Side-chain changes in a minibinder against the phosphokinase PhnN

The site on ribose 1,5-bisphosphate phosphokinase PhnN from Alphaproteobacteria poses a mixed chemical problem. A glycine-rich loop flanked by basic residues lies beside a helical surface where nonpolar side chains alternate with charged ones, and a binder has to accommodate both. All structures and binding outcomes described here were predicted computationally, and none was measured in an experiment.

Target sequence: MTGVLVAIVGPSGVGKDTLIDALAKARPDIVKVRRIVTRAADAGGEAHLAVSQAQFEAQRAAGCYAFDWRAHGLRYAIPASINDHLAQGRIVVFNGSRKALPEIQQAYPGLLVLMITASHEVLAQRLQTRGREDAQAIAARLSRADLDAPVGAVTIRNDTTIEDALAQMLAAISRATERA

Starting sequence of the 73-residue minibinder: PPLTPEERRLMRFLEEMRELFRRTGDAEEVMRRLFQYLYDEGDDDGDPEWFRYFVEGYNEFLDMFEEYRRRNQ

Predicted complex (target, then binder):
Amino acid sequence: MTGVLVAIVGPSGVGKDTLIDALAKARPDIVKVRRIVTRAADAGGEAHLAVSQAQFEAQRAAGCYAFDWRAHGLRYAIPASINDHLAQGRIVVFNGSRKALPEIQQAYPGLLVLMITASHEVLAQRLQTRGREDAQAIAARLSRADLDAPVGAVTIRNDTTIEDALAQMLAAISRATERA
Amino acid sequence: PPLTPEERRLMRFLEEMRELFRRTGDAEEVMRRLFQYLYDEGDDDGDPEWFRYFVEGYNEFLDMFEEYRRRNQ
Repeated sequence: MTGVLVAIVGPSGVGKDTLIDALAKARPDIVKVRRIVTRAADAGGEAHLAVSQAQFEAQRAAGCYAFDWRAHGLRYAIPASINDHLAQGRIVVFNGSRKALPEIQQAYPGLLVLMITASHEVLAQRLQTRGREDAQAIAARLSRADLDAPVGAVTIRNDTTIEDALAQMLAAISRATERA
Repeated sequence: PPLTPEERRLMRFLEEMRELFRRTGDAEEVMRRLFQYLYDEGDDDGDPEWFRYFVEGYNEFLDMFEEYRRRNQ
């Protein structure tokens, strides 16, 4: 029985990191995989495994990565150890990138993509440090954006509570495991 | 350090939004476009520089909107 690889994608501001942490806490049996990044560890953000550019190239040449991608002058990778977890039938979740999805989908055709979105009202709250009532009122009445979600992605609406968005994620994962 | 191509595109977009607001006064349309841009062009990879510039441009627009409101009470 083959496991399920899950990419969580979406831009900054939609609450992606919070939901990934909530998912891992709610389902300790899920393998949450840290990204390997050529950037120093961020104390306030996603926990990643920082490596130098030279270390990255050496590890890549040694076959340590399942896949890698570039963004903003940095290198990102997911460890090859995910293949052992998938062979054991486990659910593996990682913080993904929409830019990297086509290459990953070629290597992992059963990839489940969860696209995290948020209402304009929620986005407005996260983009401001001060209460700006006029702008918040506009955001509350704006129609949801026309999203060009990745093909086959499941949209997760983080519009109300963490628990509601988490329930959507868990339902999508359950459907994917039934189909695998 | 020089801006990346993505950051440069963002700066051009933000200037276009400021100009749109100066010409039209339409804060709702500007905000719709700002949120759409975040989804279409936003950074998934957690690079703090791009997002910081977006937040700064967003708040600069909100300052313009507040000033516009004061002058047109």

The binder met the target mainly through its second and third helices and the acidic loop between them. Each trial changed the incumbent, meaning the best design up to that point. Changed residues always belong to the binder, and their contact partners to the target.

Trial 1 put isoleucine in place of Tyr39, a second-helix residue that lay against the target's Pro11, Val14, Thr117, Leu123, Ala145 and Leu147 and hydrogen-bonded to the Ala118 backbone. Predicted binding stayed put, and the incumbent stood. Isoleucine retained Leu123, Leu147 and a main-chain hydrogen bond to Arg98, suggesting that the ring's longer reach was dispensable.

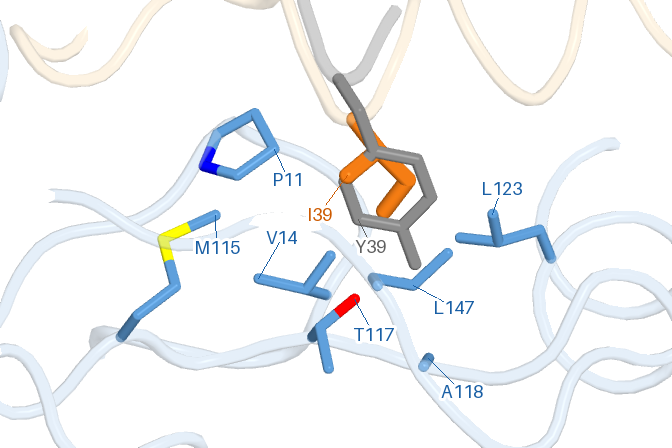
Isoleucine in place of Tyr39 near the target's Pro11, Leu123 and Leu147, with the old side chain gray, the new one orange and target residues blue. Throughout, dashed lines are the polar contacts of just the one model drawn; some don't hold up in repeat predictions, and the text doesn't count them.

Trial 2 put methionine in place of Phe51, which rested on the target's Ser12, Gly13 and Leu127 from the third helix. The binding prediction was no change, and the incumbent remained. Methionine touched only Ser12, so the ring's other contacts apparently mattered little.

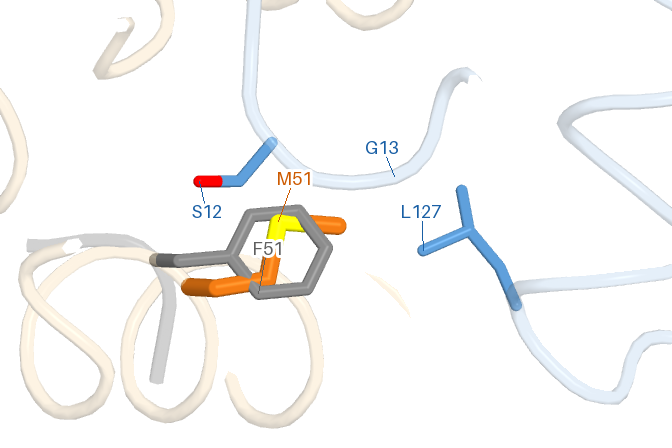
Methionine in place of Phe51, with the target's Ser12, Gly13 and Leu127.

Trial 3 combined histidine in place of Asp45 with isoleucine in place of Tyr58. The loop aspartate had formed a salt bridge with the target's Arg35 and hydrogen bonds with Trp69 and Ser97, while the third-helix tyrosine lay on Leu127. The result was poorer predicted binding, and the pair was dropped. Both new residues only grazed the target. Loss of either the carboxylate network or the aromatic packing could have been responsible.

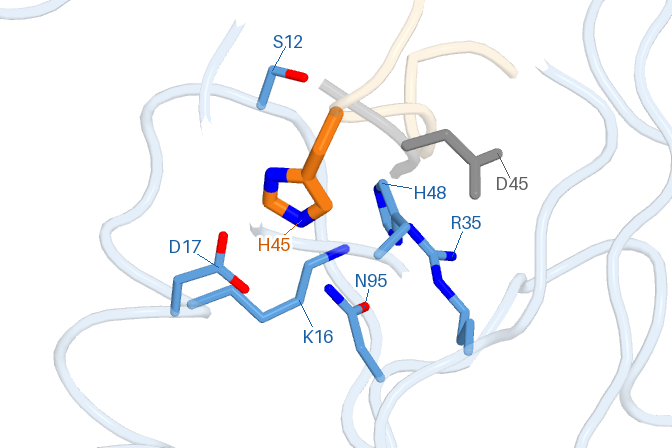
Histidine in place of Asp45 near the target's Ser12, Arg35 and His48, with the old binder superimposed on the new pose.

Trial 4 put phenylalanine in place of Tyr39, removing the hydroxyl from the ring that lay against the target's Leu123 and Leu147. Modelled binding held level, leaving the incumbent in place. The ring kept most of its packing but lost the Ala118 hydrogen bond, which again appeared unnecessary.

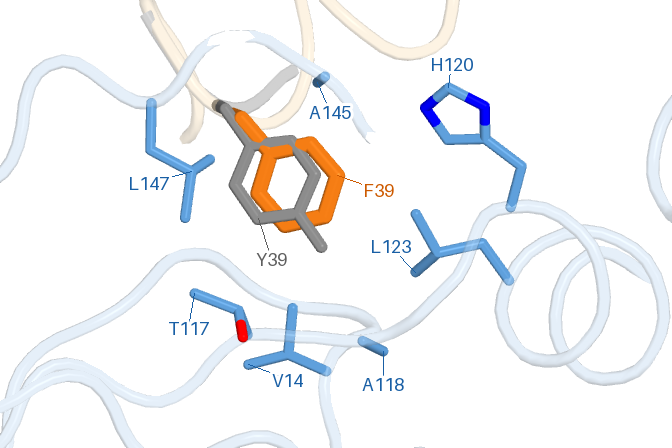
Phenylalanine in place of Tyr39 among the target's Val14, Ala118, Leu123 and Leu147.

Trial 5 put tryptophan in place of Phe65, a third-helix residue touching the target's Asp134 and Ile138. The change was judged neutral for predicted binding and was not kept. The larger ring also reached Ala135, so this spot seemed to offer room without rewarding extra bulk.

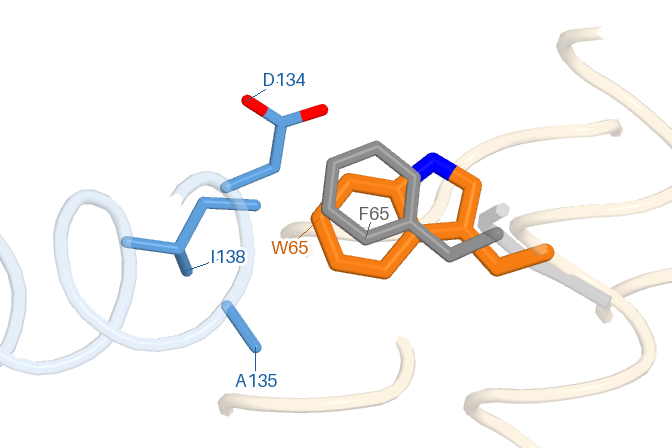
Tryptophan in place of Phe65 beside the target's Asp134, Ala135 and Ile138.

Trial 6 paired lysine in place of Glu28 with asparagine in place of Gly42. The second-helix glutamate had packed against the target's Ile138 and Leu142 and formed a salt bridge with Arg141, while the loop glycine brushed Pro11 and Arg98. Variant and incumbent tied in predicted binding, so the incumbent stayed. Lysine kept the packing without the salt bridge, and asparagine made only glancing contacts. The aliphatic stem at position 28 may have mattered more than its charge.

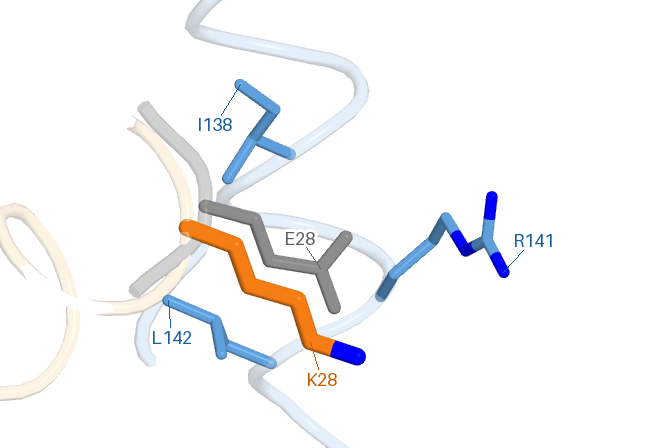
Lysine in place of Glu28, with the target's Ile138, Arg141 and Leu142.

Trial 7 put histidine in place of both Asp43 and Tyr58. The loop aspartate had hydrogen-bonded to the target's His72 and, backbone to backbone, to Ser12, and the tyrosine had covered Leu127. Predicted binding fell sharply, and the variant was discarded. The binder could not be placed reliably, so new contacts were unknown. Removing a loop carboxylate or putting a more polar ring against leucine could each have contributed.

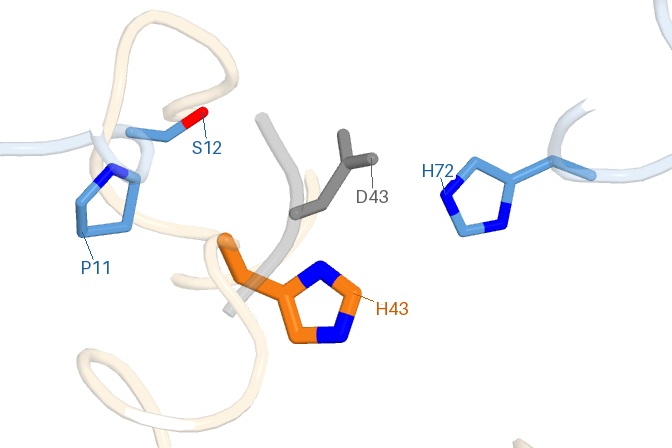
Histidine in place of Asp43 near the target's Pro11, Ser12 and His72, with the variant superimposed on the earlier design's pose.

Trial 8 put glutamine in place of Phe54, another third-helix ring resting on the target's Leu127. The binding prediction was a loss, and the change was rejected. No dependable bound arrangement emerged. A polar amide probably made a poor partner for leucine, although the phenylalanine may also have supported the binder's own fold.

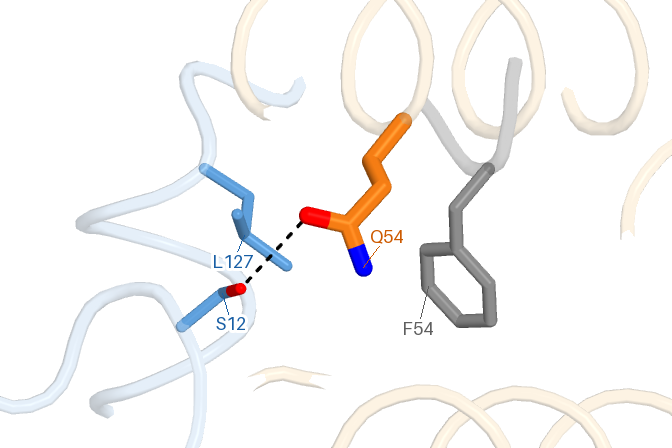
Glutamine in place of Phe54, with the target's Ser12 and Leu127.

Trial 9 combined leucine in place of Phe35 with aspartate in place of Leu62. From the second helix, the phenylalanine had spanned the target's His120, Leu123, Ala124, Leu127, Ala139 and Leu142, and from the third, the leucine had touched Arg132 and Ala135. Overall, predicted binding was unaffected, and neither change was retained. Leu35 reached only His120 and Leu123. Asp62 kept the old contacts and hydrogen-bonded to the Ala135 backbone, but sat near the like charge of Asp134. Gains and losses may have cancelled.

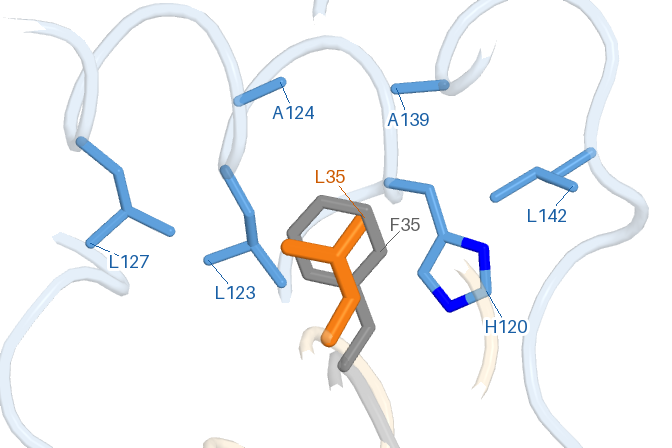
Leucine in place of Phe35, with the target's His120, Leu123, Leu127 and Leu142.

Trial 10 put tyrosine in place of Leu62, next to the target's Arg132 and Ala135. Computed binding stayed where it was, as did the incumbent. Tyrosine added packing on Asp134 and hydrogen bonds to the backbone of Glu133 and Asp134. Those bonds may only have replaced ones otherwise made with water.

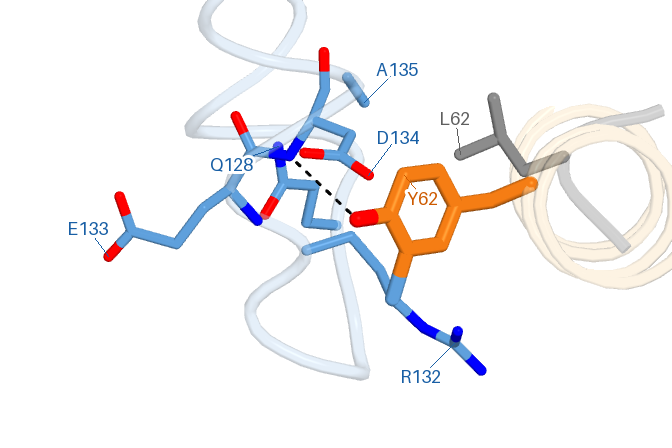
Tyrosine in place of Leu62 beside the target's Arg132, Glu133, Asp134 and Ala135.

Trial 11 paired methionine in place of Glu28, the partner of the target's Arg141, with arginine in place of Tyr58, which lay on Leu127. The prediction amounted to a large loss of binding, and the pair was dropped. The complex could not be modelled with confidence. Because trial 6 had tolerated loss of the Arg141 salt bridge, a charge against Leu127 was the likelier cause, though it was not tested alone.

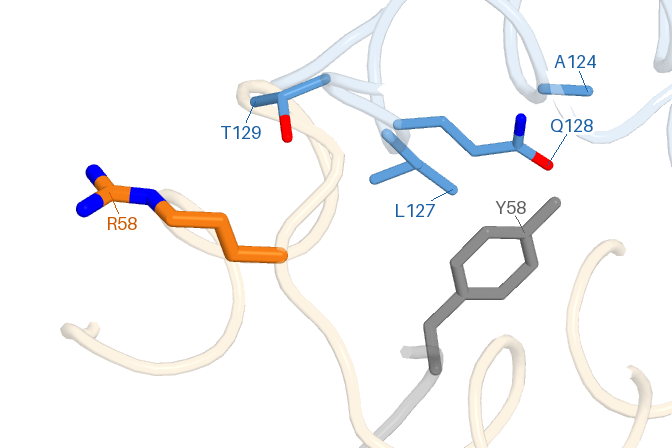
Arginine in place of Tyr58 near the target's Ala124, Leu127 and Thr129, with the variant superimposed on the earlier design's pose.

Trial 12 put asparagine in place of Gln36, a second-helix residue hydrogen-bonded to the backbone of the target's Asp146. Against the incumbent, predicted binding was a draw, and glutamine stayed. The shorter amide lost that bond and merely skimmed Ala145, implying that the bond contributed little.

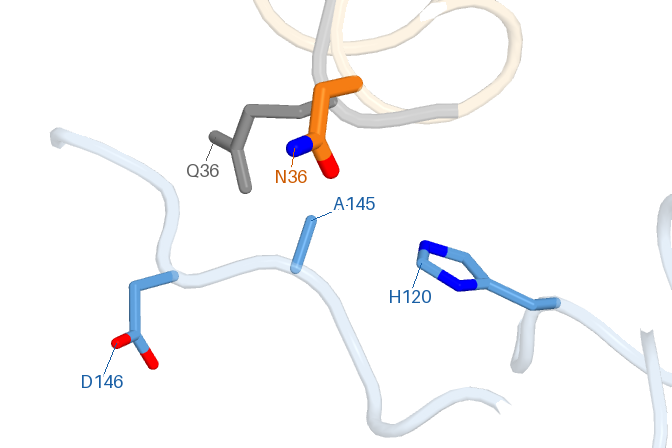
Asparagine in place of Gln36, with the target's His120, Ala145 and Asp146.

Trial 13 put phenylalanine in place of Tyr58, on the target's Leu127. Predicted binding went up, and this variant became the incumbent. The ring now also touched Thr129, while the binder's Val55 gained contact with Leu127 and Gln128. Removing the hydroxyl probably let a wholly nonpolar ring settle against this surface. That reading was consistent with the setbacks in variants carrying histidine, arginine or the smaller isoleucine here, although each had a second change.

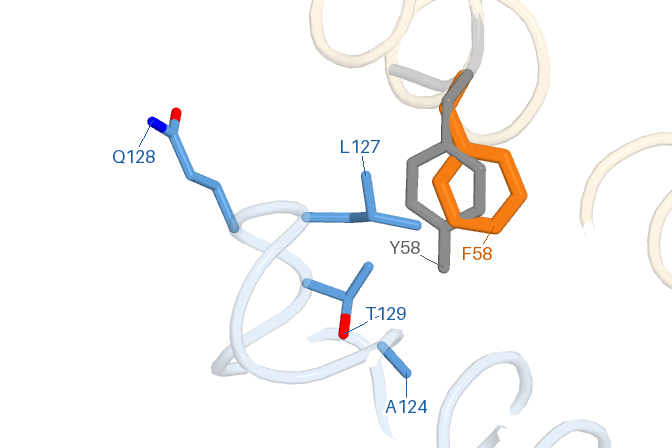
Phenylalanine in place of Tyr58, with the target's Ala124, Leu127, Gln128 and Thr129.

Trial 14 combined isoleucine in place of Tyr39 with glutamate in place of Asp45. The tyrosine had packed around the target's Leu123 and Leu147, and the aspartate had engaged Arg35, Trp69 and Ser97. The binding prediction was a gain, and both changes were carried forward. Isoleucine kept both leucine contacts. Glutamate preserved the hydrogen bonds to Trp69 and Ser97 and the packing on Ala71 and Tyr76, but lost the Arg35 salt bridge. These contacts did not explain the gain. Isoleucine alone had been neutral, but in an earlier background, so glutamate could not be credited with certainty.

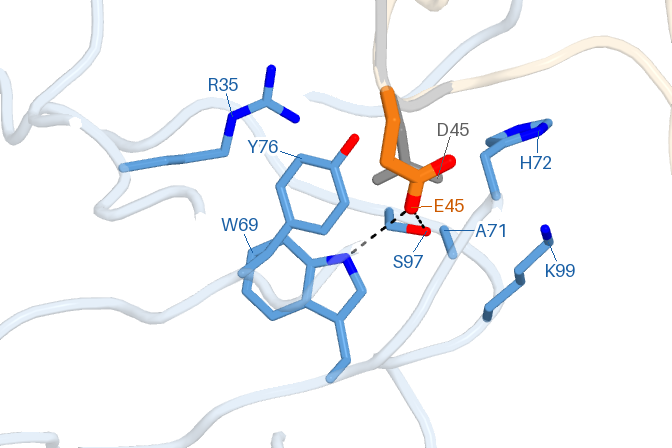
Glutamate in place of Asp45 among the target's Arg35, Trp69, Tyr76 and Ser97.

Trial 15 put glutamine in place of Arg69, which formed a salt bridge with the target's Asp134 from the end of the third helix. The outcome was weaker predicted binding, and arginine was retained. Glutamine still hydrogen-bonded to Asp134, while the binder's Asn59 lost its hold on Gln128 and Thr129. A neutral bond was probably an inadequate substitute for the charge pair.

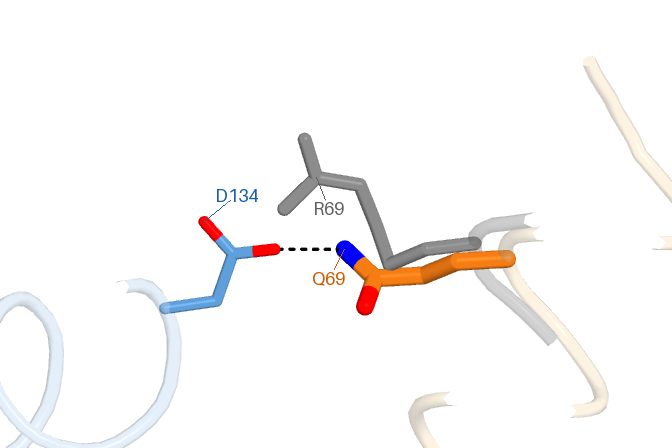
Glutamine in place of Arg69 opposite the target's Asp134.

Trial 16 paired tyrosine in place of Glu6 with glutamate in place of Asp63. In the incumbent, first-helix Glu6 touched the target's His72 and formed a salt bridge with Lys99, and third-helix Asp63 bridged to Arg130 and Arg132. Modelled binding held steady, and the incumbent was kept. Tyr6 retained only the His72 contact and Glu63 only the Arg132 bridge, suggesting that the lost charge pairs were expendable.

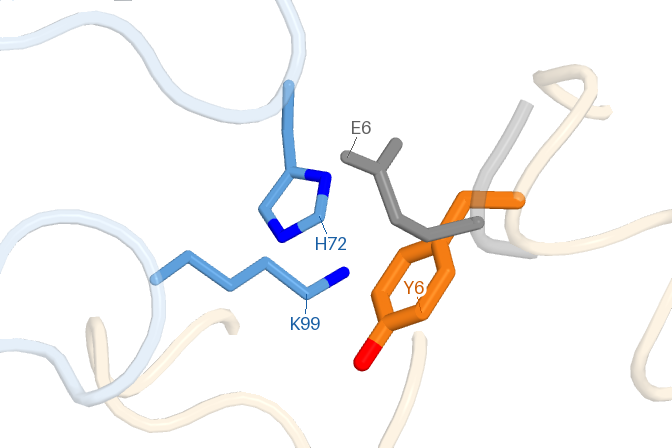
Tyrosine in place of Glu6, with the target's His72 and Lys99.

Trial 17 combined proline in place of Ala27 with leucine in place of Phe35, both in the second helix. The alanine had scarcely reached the target's Ile138, and the phenylalanine had touched His120, Leu123, Ala124, Ala139 and Leu142. The pair was predicted to benefit binding and became the incumbent. Proline packed against Ile138. Leucine gave up Ala139 and Leu142, which the binder's Met31 took over, and the binder's Gln36 gained a hydrogen bond to His120. The helix may have seated more closely, but neither change was isolated.

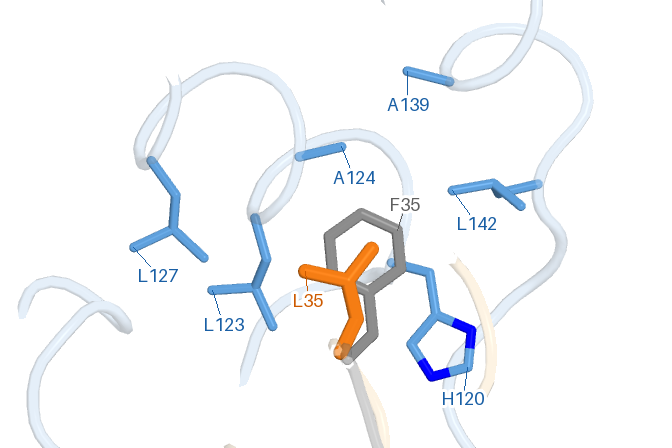
Leucine in place of Phe35, with the target's His120, Leu123, Ala124, Ala139 and Leu142.

Trial 18 put serine in place of Asp44. This loop residue had formed a salt bridge with the target's Arg98, hydrogen bonds to the backbone of Gly10 and Arg98, and a main-chain bond to Lys16. The comparison of predicted binding favored the incumbent, which was kept. Serine bonded only to Ser12, and the binder's Asp43 lost its backbone bond to that residue. A short, neutral side chain apparently could not anchor the loop in this basic, phosphate-binding type of pocket.

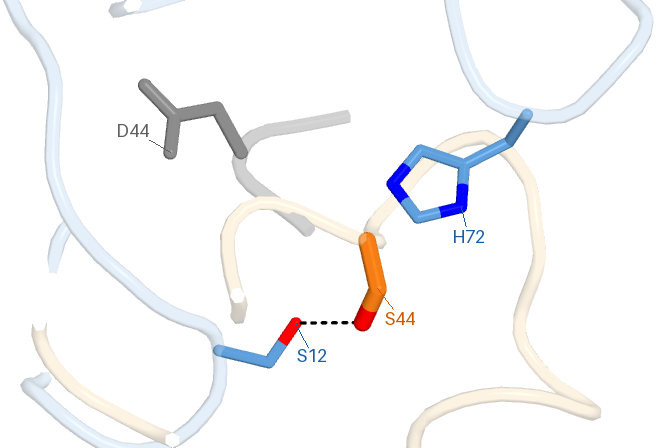
Serine in place of Asp44 near the target's Ser12 and His72, with the old binder superimposed on the new pose.

The best design overall came from trial 17 and carried Pro27, Leu35, Ile39, Glu45 and Phe58. Its predicted binding was far better than that of the starting design, and its interface was modelled with confidence.

Final sequence: PPLTPEERRLMRFLEEMRELFRRTGDPEEVMRRLLQYLIDEGDDEGDPEWFRYFVEGFNEFLDMFEEYRRRNQ

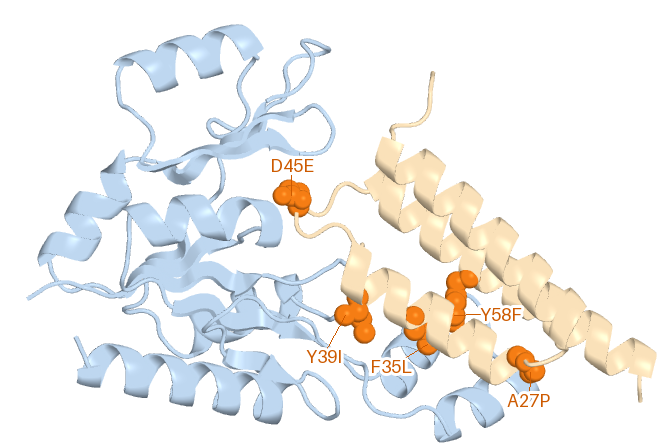
The whole final complex, with the target pale blue, the binder pale orange and side chains that differ from the start as orange spheres.

The predictions favored an acidic binder loop, with aspartate at position 44 facing the target's Gly10 and Arg98. Less directly, they supported aspartate at 43 by His72 and a carboxylate at 45 by Trp69 and Ser97. On the helical surface, they favored phenylalanine at binder positions 54 and 58 over the target's Leu127, and arginine at 69 opposite Asp134. The best design also covered the target's Leu123 and Ile138 with the moderately sized nonpolar residues Pro27, Met31, Leu35 and Ile39. Binder positions 36, 51, 62 and 65 tolerated substitution, and added bulk at 62 or 65 brought no predicted benefit. The changes to avoid were those that neutralized these loop carboxylates, removed the positive charge facing Asp134, or set polar or charged groups against Leu127.